The binder covers a patch on the EIIA component of an ascorbate-specific phosphotransferase system from Eubacteriales. Helices and loops form most of this surface, which has a largely nonpolar middle and charged residues around its edge.

The target's sequence is: MITDFLNEKTIQLKVKAVDREDAIRKAAACLVEEKKIKQDYIEQMIEALHKFGPYIVVIPGIALAHAEAGSTVMEECMSMMTLKEPIAFGHESNDPVSVVIVIASNTKDKHLEVLMDMSKLLMKKEFIQLLNESEDVNEILNYFKIEEEKK

The starting design, a three-helix minibinder of 74 residues, is: MSEEEKKRNLFLFILFAIVQDAVAENGDDLSEDELYEEVKKEFKKLYSAVSDDEELYEYVIKHIRRMIREVRSQ

The two are predicted to dock like this:
Amino acid sequence: MITDFLNEKTIQLKVKAVDREDAIRKAAACLVEEKKIKQDYIEQMIEALHKFGPYIVVIPGIALAHAEAGSTVMEECMSMMTLKEPIAFGHESNDPVSVVIVIASNTKDKHLEVLMDMSKLLMKKEFIQLLNESEDVNEILNYFKIEEEKK
Amino acid sequence: MSEEEKKRNLFLFILFAIVQDAVAENGDDLSEDELYEEVKKEFKKLYSAVSDDEELYEYVIKHIRRMIREVRSQ
Repeated sequence: MITDFLNEKTIQLKVKAVDREDAIRKAAACLVEEKKIKQDYIEQMIEALHKFGPYIVVIPGIALAHAEAGSTVMEECMSMMTLKEPIAFGHESNDPVSVVIVIASNTKDKHLEVLMDMSKLLMKKEFIQLLNESEDVNEILNYFKIEEEKK
Repeated sequence: MSEEEKKRNLFLFILFAIVQDAVAENGDDLSEDELYEEVKKEFKKLYSAVSDDEELYEYVIKHIRRMIREVRSQ
């Protein structure tokens, strides 16, 4: 469940970042503070971005930052950050990015499950609008709660 | 972006994640053909749980070998 991973400590709204690397570092910093990932995982995400380009910008405005499941992740976790000013990640058609979601898994099966769950939410226009407009973490948490009750 | 384009992008993103995990787990121990079969099996399992669109499935899996080569070449 996404609500198992996202809370007041892992959601940040309207954050200033200077570039795509800074955005990823800031989005993931709370997970390092909570000891859910090692700093190395952040470097792995940035390395993947440099190697493969901005493939993580999956739909207009939204990046799903992740790296391979593995030992740099201590437990399954997620963070979400919206940006005060949108940032170029270099994607030809989906830039600029205003939302960075970090997904971290220590097993392959759980990794794919979390990616699929988030992907399903990203298909919902009202969720995208909420992410772009909200300045209140509780609005986002309430949305997740309501979506879970439908299941 | 149309809903169809969004679905394609999201499944391609998921497929790429499967490829990254498969290459990281197996390193150089598996051939491209062996990796292809492993990735396709994993994607089919995930895809069949959420969709019955065969045209989209075939579109997405066409990218497996290219993605394997891209991930391994780095």

All structures and changes in binding described here come from computation, and none from experiment. Each round makes substitutions in the running best and is compared with it. Substituted residues always belong to the binder, and the partners they touch belong to the target.

Round one puts tryptophan in place of Phe16 and threonine in place of Ala17, both in the first helix. Phe16 rests on the target's Phe52 and Tyr55, while Ala17 only grazes His66, Leu112 and Leu115. The variant ranks lower and is dropped. Tryptophan adds His66 to its partners and threonine meets His66 and Leu115, but the binder loses hydrogen bonds from Gln20 to Tyr55 and from Asp21 to His111. The added bulk may displace these polar neighbors.

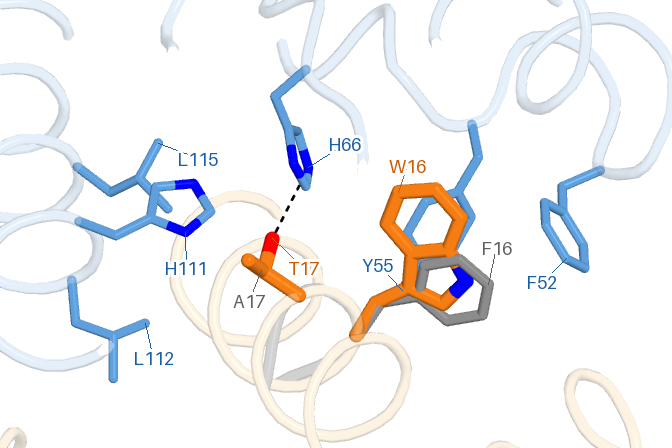
Tryptophan in place of Phe16 and threonine in place of Ala17 near the target's Phe52, Tyr55, His66 and Leu115, with old side chains gray, new ones orange and target residues blue. Dashes in these pictures mark polar contacts in a single prediction; a bond that most other predictions lack is treated as absent in the text.

Round two tries leucine in place of Ile64, a third-helix residue with no lasting target contact. It scores above the running best and is carried forward. Leucine also stays clear of the target, yet the binder's Glu3 now touches Met123, Glu42 forms a salt bridge with Lys108, and Leu46 reaches Leu112. Leucine suits helices better than isoleucine does, so the benefit may come indirectly, through how the bundle settles.

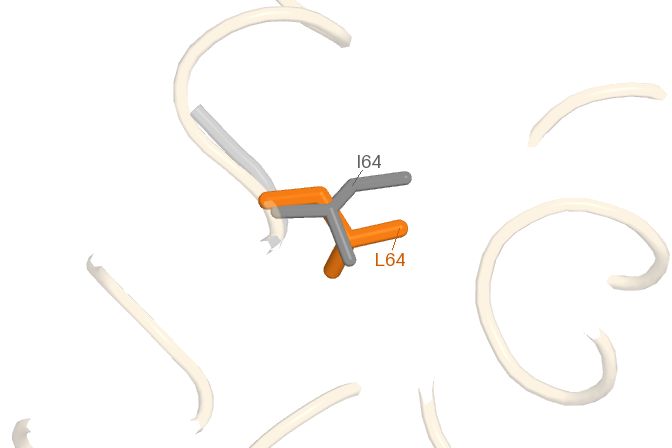
Leucine in place of Ile64, with no target residue near enough to draw.

In round three, isoleucine stands in place of Lys7, tryptophan of Phe11, glutamate of Phe16 and isoleucine of Leu46. Lys7 touches the target's Met123, Phe11 touches Met116, Phe16 covers Phe52 and Tyr55, and Leu46 reaches Leu112 and Met116 from the second helix. The design ranks far lower, with no dependable placement on the target. A charge against two aromatic rings is a plausible cause, though any of the substitutions could contribute.

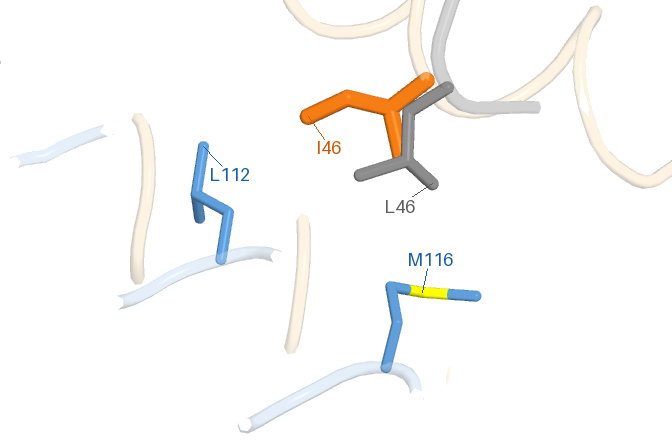
Isoleucine in place of Leu46, beside the target's Leu112 and Met116.

Round four brings isoleucine in place of Leu10, leucine of Phe16, asparagine of Gln20 and leucine of Glu70. Leu10 lies against Val58, Ser119 and Met123, Gln20 hydrogen-bonds to Tyr55, and both Phe16 and the third helix's Glu70 touch Phe52. This scores far below the running best. Both new leucines retain the old partners, but Ile10 keeps only Met123, and the shorter Asn20 trades the hydrogen bond for contact with Phe52. The first helix seems to fit less closely.

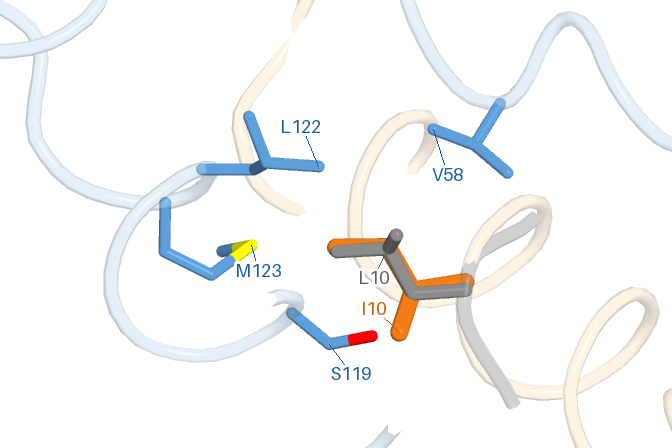
Isoleucine in place of Leu10, among the target's Val58, Ser119, Leu122 and Met123.

Round five tests leucine in place of Phe16 alone, at its seat on Phe52 and Tyr55. It ranks far lower. Leucine still touches both rings, but the binder's Phe13 loses Tyr55, Phe11 loses Met116 and Glu3 loses Met123, while Met67 moves against Tyr55. Being nonpolar is evidently not enough: the flat phenyl ring probably helps position the whole helix. This substitution could by itself account for the previous round's drop.

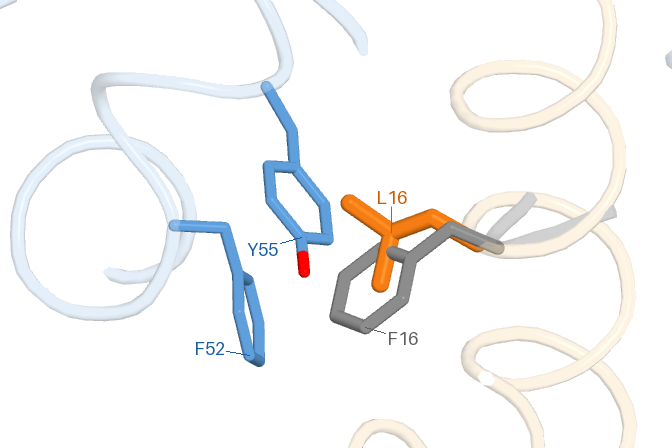
Leucine in place of Phe16, next to the target's Phe52 and Tyr55.

Round six has leucine in place of Glu3, lysine of Arg8, arginine of Lys44 and glycine of Ala49. Only Glu3 has a regular partner, the target's Met123. The variant scores about level and is not kept. Leu3 also touches Met123, the binder's Lys6 loses that contact, and the other new residues stay off the target. These peripheral positions appear tolerant.

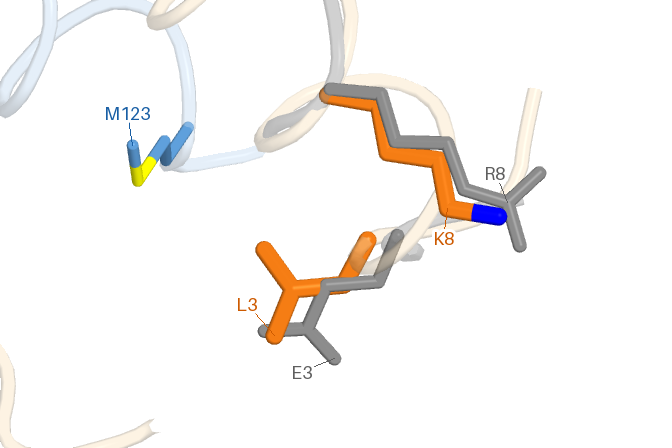
Leucine in place of Glu3 and lysine in place of Arg8, with the target's Met123.

Round seven puts threonine in place of Ile18, which touches Leu112, and histidine in place of Gln74, the chain's end residue, which lies on Lys51 and Phe52. The pair ranks higher and becomes the running best. Threonine keeps Leu112, while histidine keeps both partners and adds a hydrogen bond to the backbone of Lys51. The binder's Val50 also reaches Lys120. A ring that can hydrogen-bond should suit this partly aromatic edge, but the substitutions share the credit.

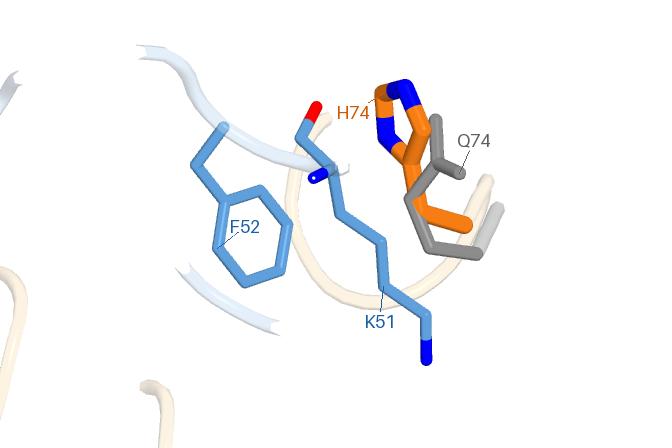
Histidine in place of Gln74, beside the target's Lys51 and Phe52.

Round eight tries lysine in place of Ala24, which touches Glu68 near the end of the first helix. Its rank is essentially unchanged, and alanine stays. Lysine keeps Glu68 and hydrogen-bonds to the backbone of Ala69, and the binder's Gln20 gains Glu68, but Asp21 packs less against His111. The gains and the loss may cancel.

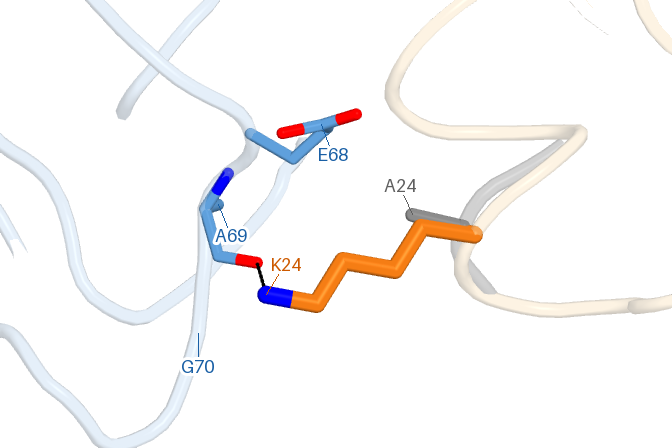
Lysine in place of Ala24, near the target's Glu68, Ala69 and Gly70.

Round nine combines phenylalanine in place of Met1, valine of Leu10, valine of Thr18 and aspartate of Glu42. Met1 touches Ile59 and Pro60, Leu10 spans Val58, Ser119 and Met123, Thr18 meets Leu112, and Glu42 pairs with Lys108 while lying near the like-charged Asp109. The result falls far below the running best. Val18 and Asp42 preserve the packing and salt bridge, but Phe1 loses Ile59 and Val10 loses Val58. Like isoleucine earlier, valine branches near the backbone and may lack leucine's reach, although neither is tested alone.

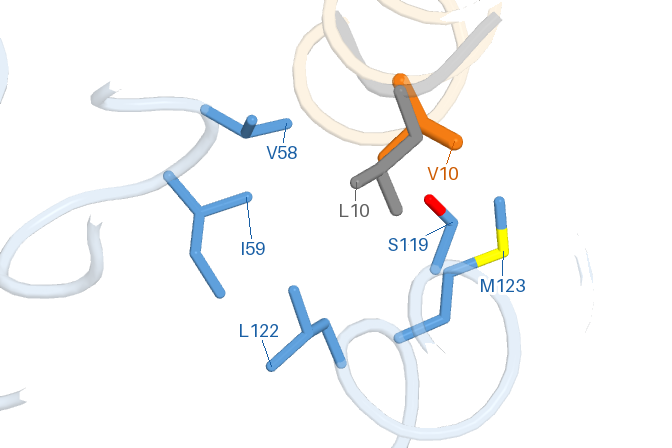
Valine in place of Leu10, among the target's Val58, Ser119 and Met123.

In round ten, leucine goes in place of both Asn9 and Phe13, methionine in place of Leu46, and isoleucine in place of Val71. Asn9 hydrogen-bonds to the backbone of Val58, Phe13 nestles among Tyr55, Ile56, Val58, Leu64, His66 and Leu115, Leu46 touches Leu112, and Val71 touches Phe52. The design ranks far lower. Leu9 cannot make the side-chain hydrogen bond, and Leu13 loses Ile56 and Leu115. Met46 shifts to Met116, while Ile71 keeps Phe52. An underfilled pocket and the missing bond are the likeliest costs.

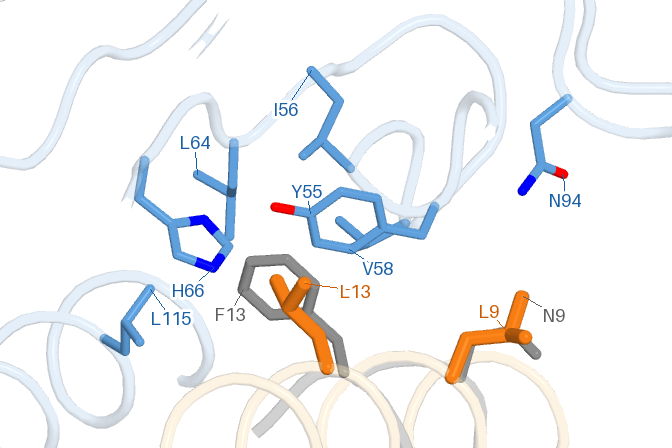
Leucines in place of Phe13 and Asn9, with the target's Tyr55, Ile56, Val58, His66 and Leu115.

Round eleven places glutamate in place of Phe13, serine of Phe16, aspartate of Glu25 and isoleucine of Val50. The phenylalanines flank the target's Tyr55, Glu25 forms a salt bridge with Lys108, and Val50 touches Met116 and Lys120. This scores far below the running best, and no reliable complex emerges. Removing both rings and pointing a charge into a mostly nonpolar pocket probably undoes the center of the interface.

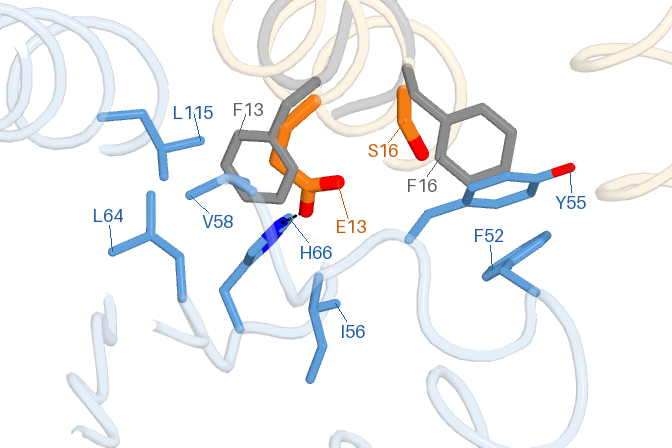
Glutamate in place of Phe13 and serine in place of Phe16, near the target's Phe52, Tyr55, Val58 and Leu115.

Round twelve uses serine in place of Phe11, which touches Met116, and asparagine in place of Glu42, the partner of Lys108 beside Asp109. It ranks about the same and is set aside. Serine makes no persistent contact, and asparagine only brushes Lys108. Phe11 thus seems to contribute little, and relief from the repulsion of Asp109 may offset the lost salt bridge.

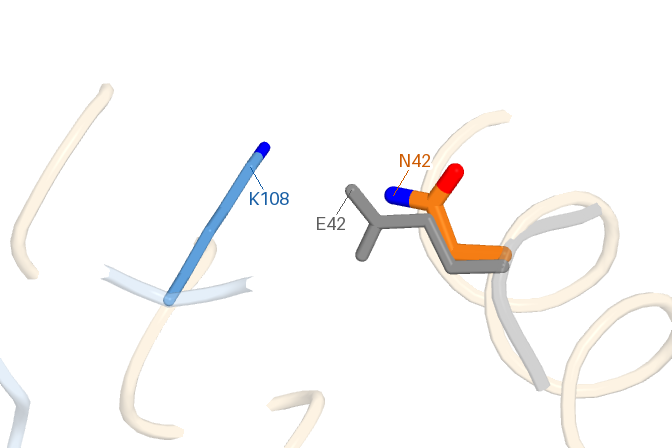
Asparagine in place of Glu42, near the target's Lys108.

Round thirteen introduces arginine in place of Lys6, glutamate of Asp21, lysine of Ala24 and methionine of Leu30. Lys6 touches Ile59 and Met123; Asp21 hydrogen-bonds to His111 and the Ala69 backbone and touches Lys108; Ala24 meets Glu68; and Leu30 sits in a loop off the target. The variant scores above the running best, and all four are kept. Arginine adds Ile128 and a hydrogen bond to the Met123 backbone. Glu21 gives up His111 but gains Glu68 and Leu112, and both it and Lys24 hydrogen-bond to the Ala69 backbone. Met30 stays clear. Longer reach at both ends of the helix may explain the gain, though Lys24 made no difference alone.

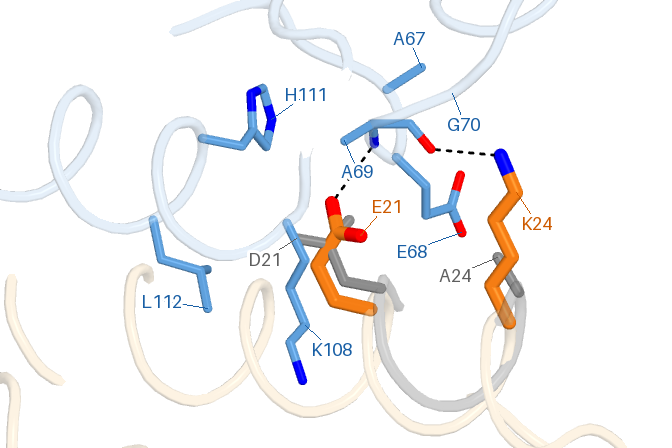
Glutamate in place of Asp21 and lysine in place of Ala24, with the target's Glu68, Ala69, Lys108 and Leu112.

Round fourteen puts tyrosine in place of Ile14, leucine of Ala17, and phenylalanine of both Gln20 and Glu21. Ile14 lies on Leu115 and Met116, Ala17 skims His66, Leu112 and Leu115, and Gln20 and Glu21 hydrogen-bond to Tyr55 and the Ala69 backbone, respectively. The design ranks far lower, and its position on the target is uncertain. So much bulk likely crowds the helix away while removing polar anchors.

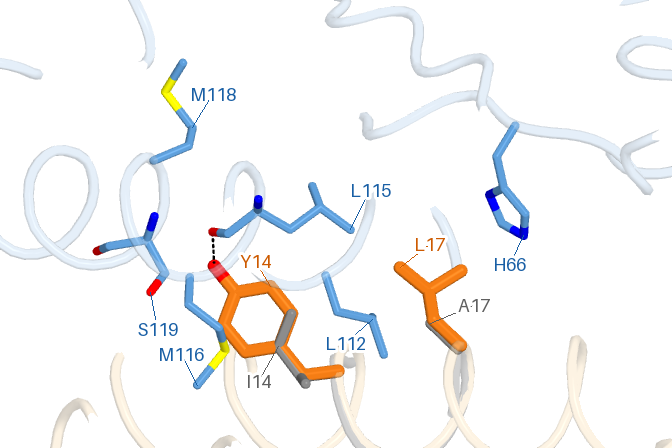
Tyrosine in place of Ile14 and leucine in place of Ala17, near the target's His66, Leu112, Leu115 and Met116.

Round fifteen has lysine in place of Phe16, methionine of Glu21, glutamine of Glu25 and proline of Glu42. Phe16 rests on Phe52 and Tyr55, and the glutamates all meet Lys108, with Glu25 and Glu42 forming salt bridges. It scores far below the running best. Lys16 leaves the target, Met21 touches Lys108 and His111 but loses the Ala69 bond, Gln25 hydrogen-bonds to Lys108, and Pro42 hardly reaches the surface. Losing the phenyl ring may suffice, and proline probably also disturbs the second helix.

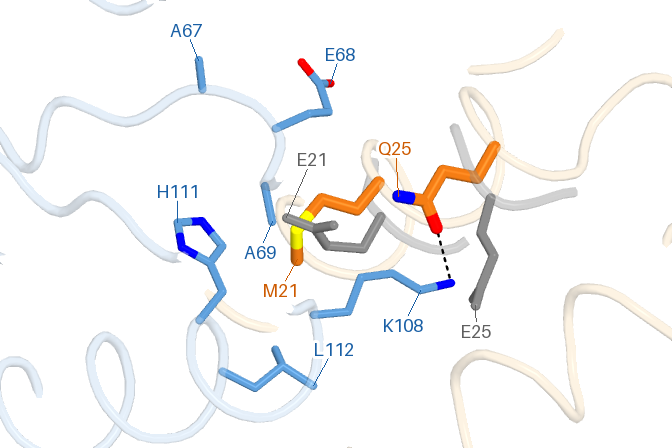
Methionine in place of Glu21 and glutamine in place of Glu25, near the target's Ala69, Lys108 and His111.

Round sixteen tries phenylalanine in place of both Ile14 and His74, and arginine in place of both Glu25 and Glu42. Ile14 touches Leu115 and Met116, His74 hydrogen-bonds to the Lys51 backbone, and the glutamates pair with Lys108. The variant ranks far lower, without a trustworthy bound arrangement. The arginines may repel Lys108, and a ring at position 14 may again be too large.

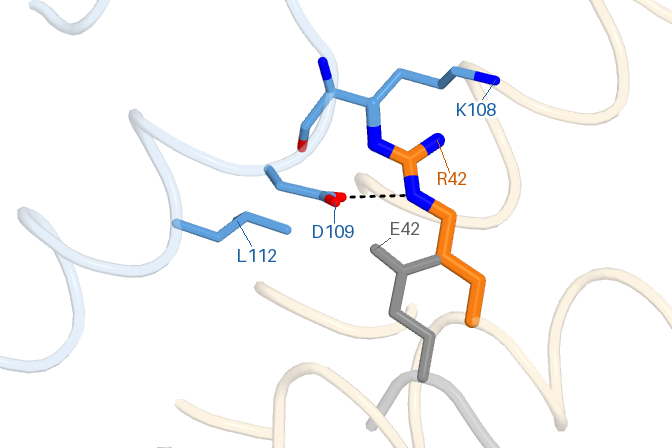
Arginine in place of Glu42, near the target's Lys108, Asp109 and Leu112.

The best design overall is that of round thirteen, which ranks far higher than the start and has a confidently predicted interface. It carries Arg6, Thr18, Glu21, Lys24, Met30, Leu64 and His74.

Its sequence is: MSEEERKRNLFLFILFATVQEAVKENGDDMSEDELYEEVKKEFKKLYSAVSDDEELYEYVIKHLRRMIREVRSH

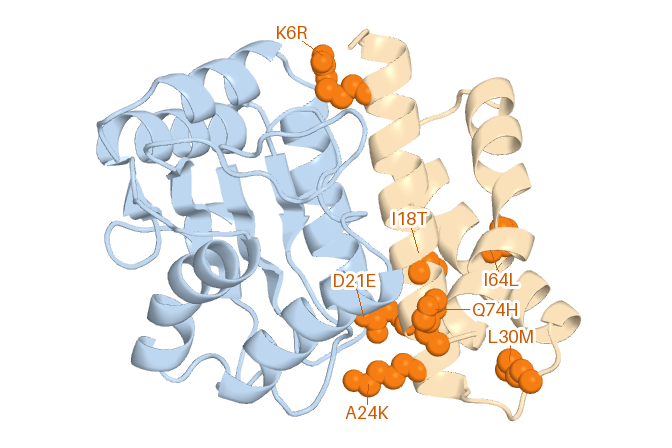
The whole final complex, with the target pale blue, the binder pale orange and the side chains that differ from the start as orange spheres.

For this target, the predictions favor a helix with closely fitted nonpolar side chains at its center. The firmest evidence is for the binder's Phe16 against the target's Phe52 and Tyr55. Grouped substitutions also point to Phe13 in the neighboring pocket, Leu10 between Val58 and Met123, Ile14 on Leu115 and Met116, and a small residue at position 17.

Around that center, the predictions favor polar side chains that reach the target's backbone: Arg6 to Met123, Asn9 to Val58, Glu21 to Ala69 and His74 to Lys51. Gln20 suits the target's Tyr55, and acidic residues suit Lys108, although the binder's Glu42 appears dispensable, as does Phe11. The computed results argue against smaller or charged residues at binder positions 13 and 16, extra bulk at 14 and 17, and positive charge facing Lys108.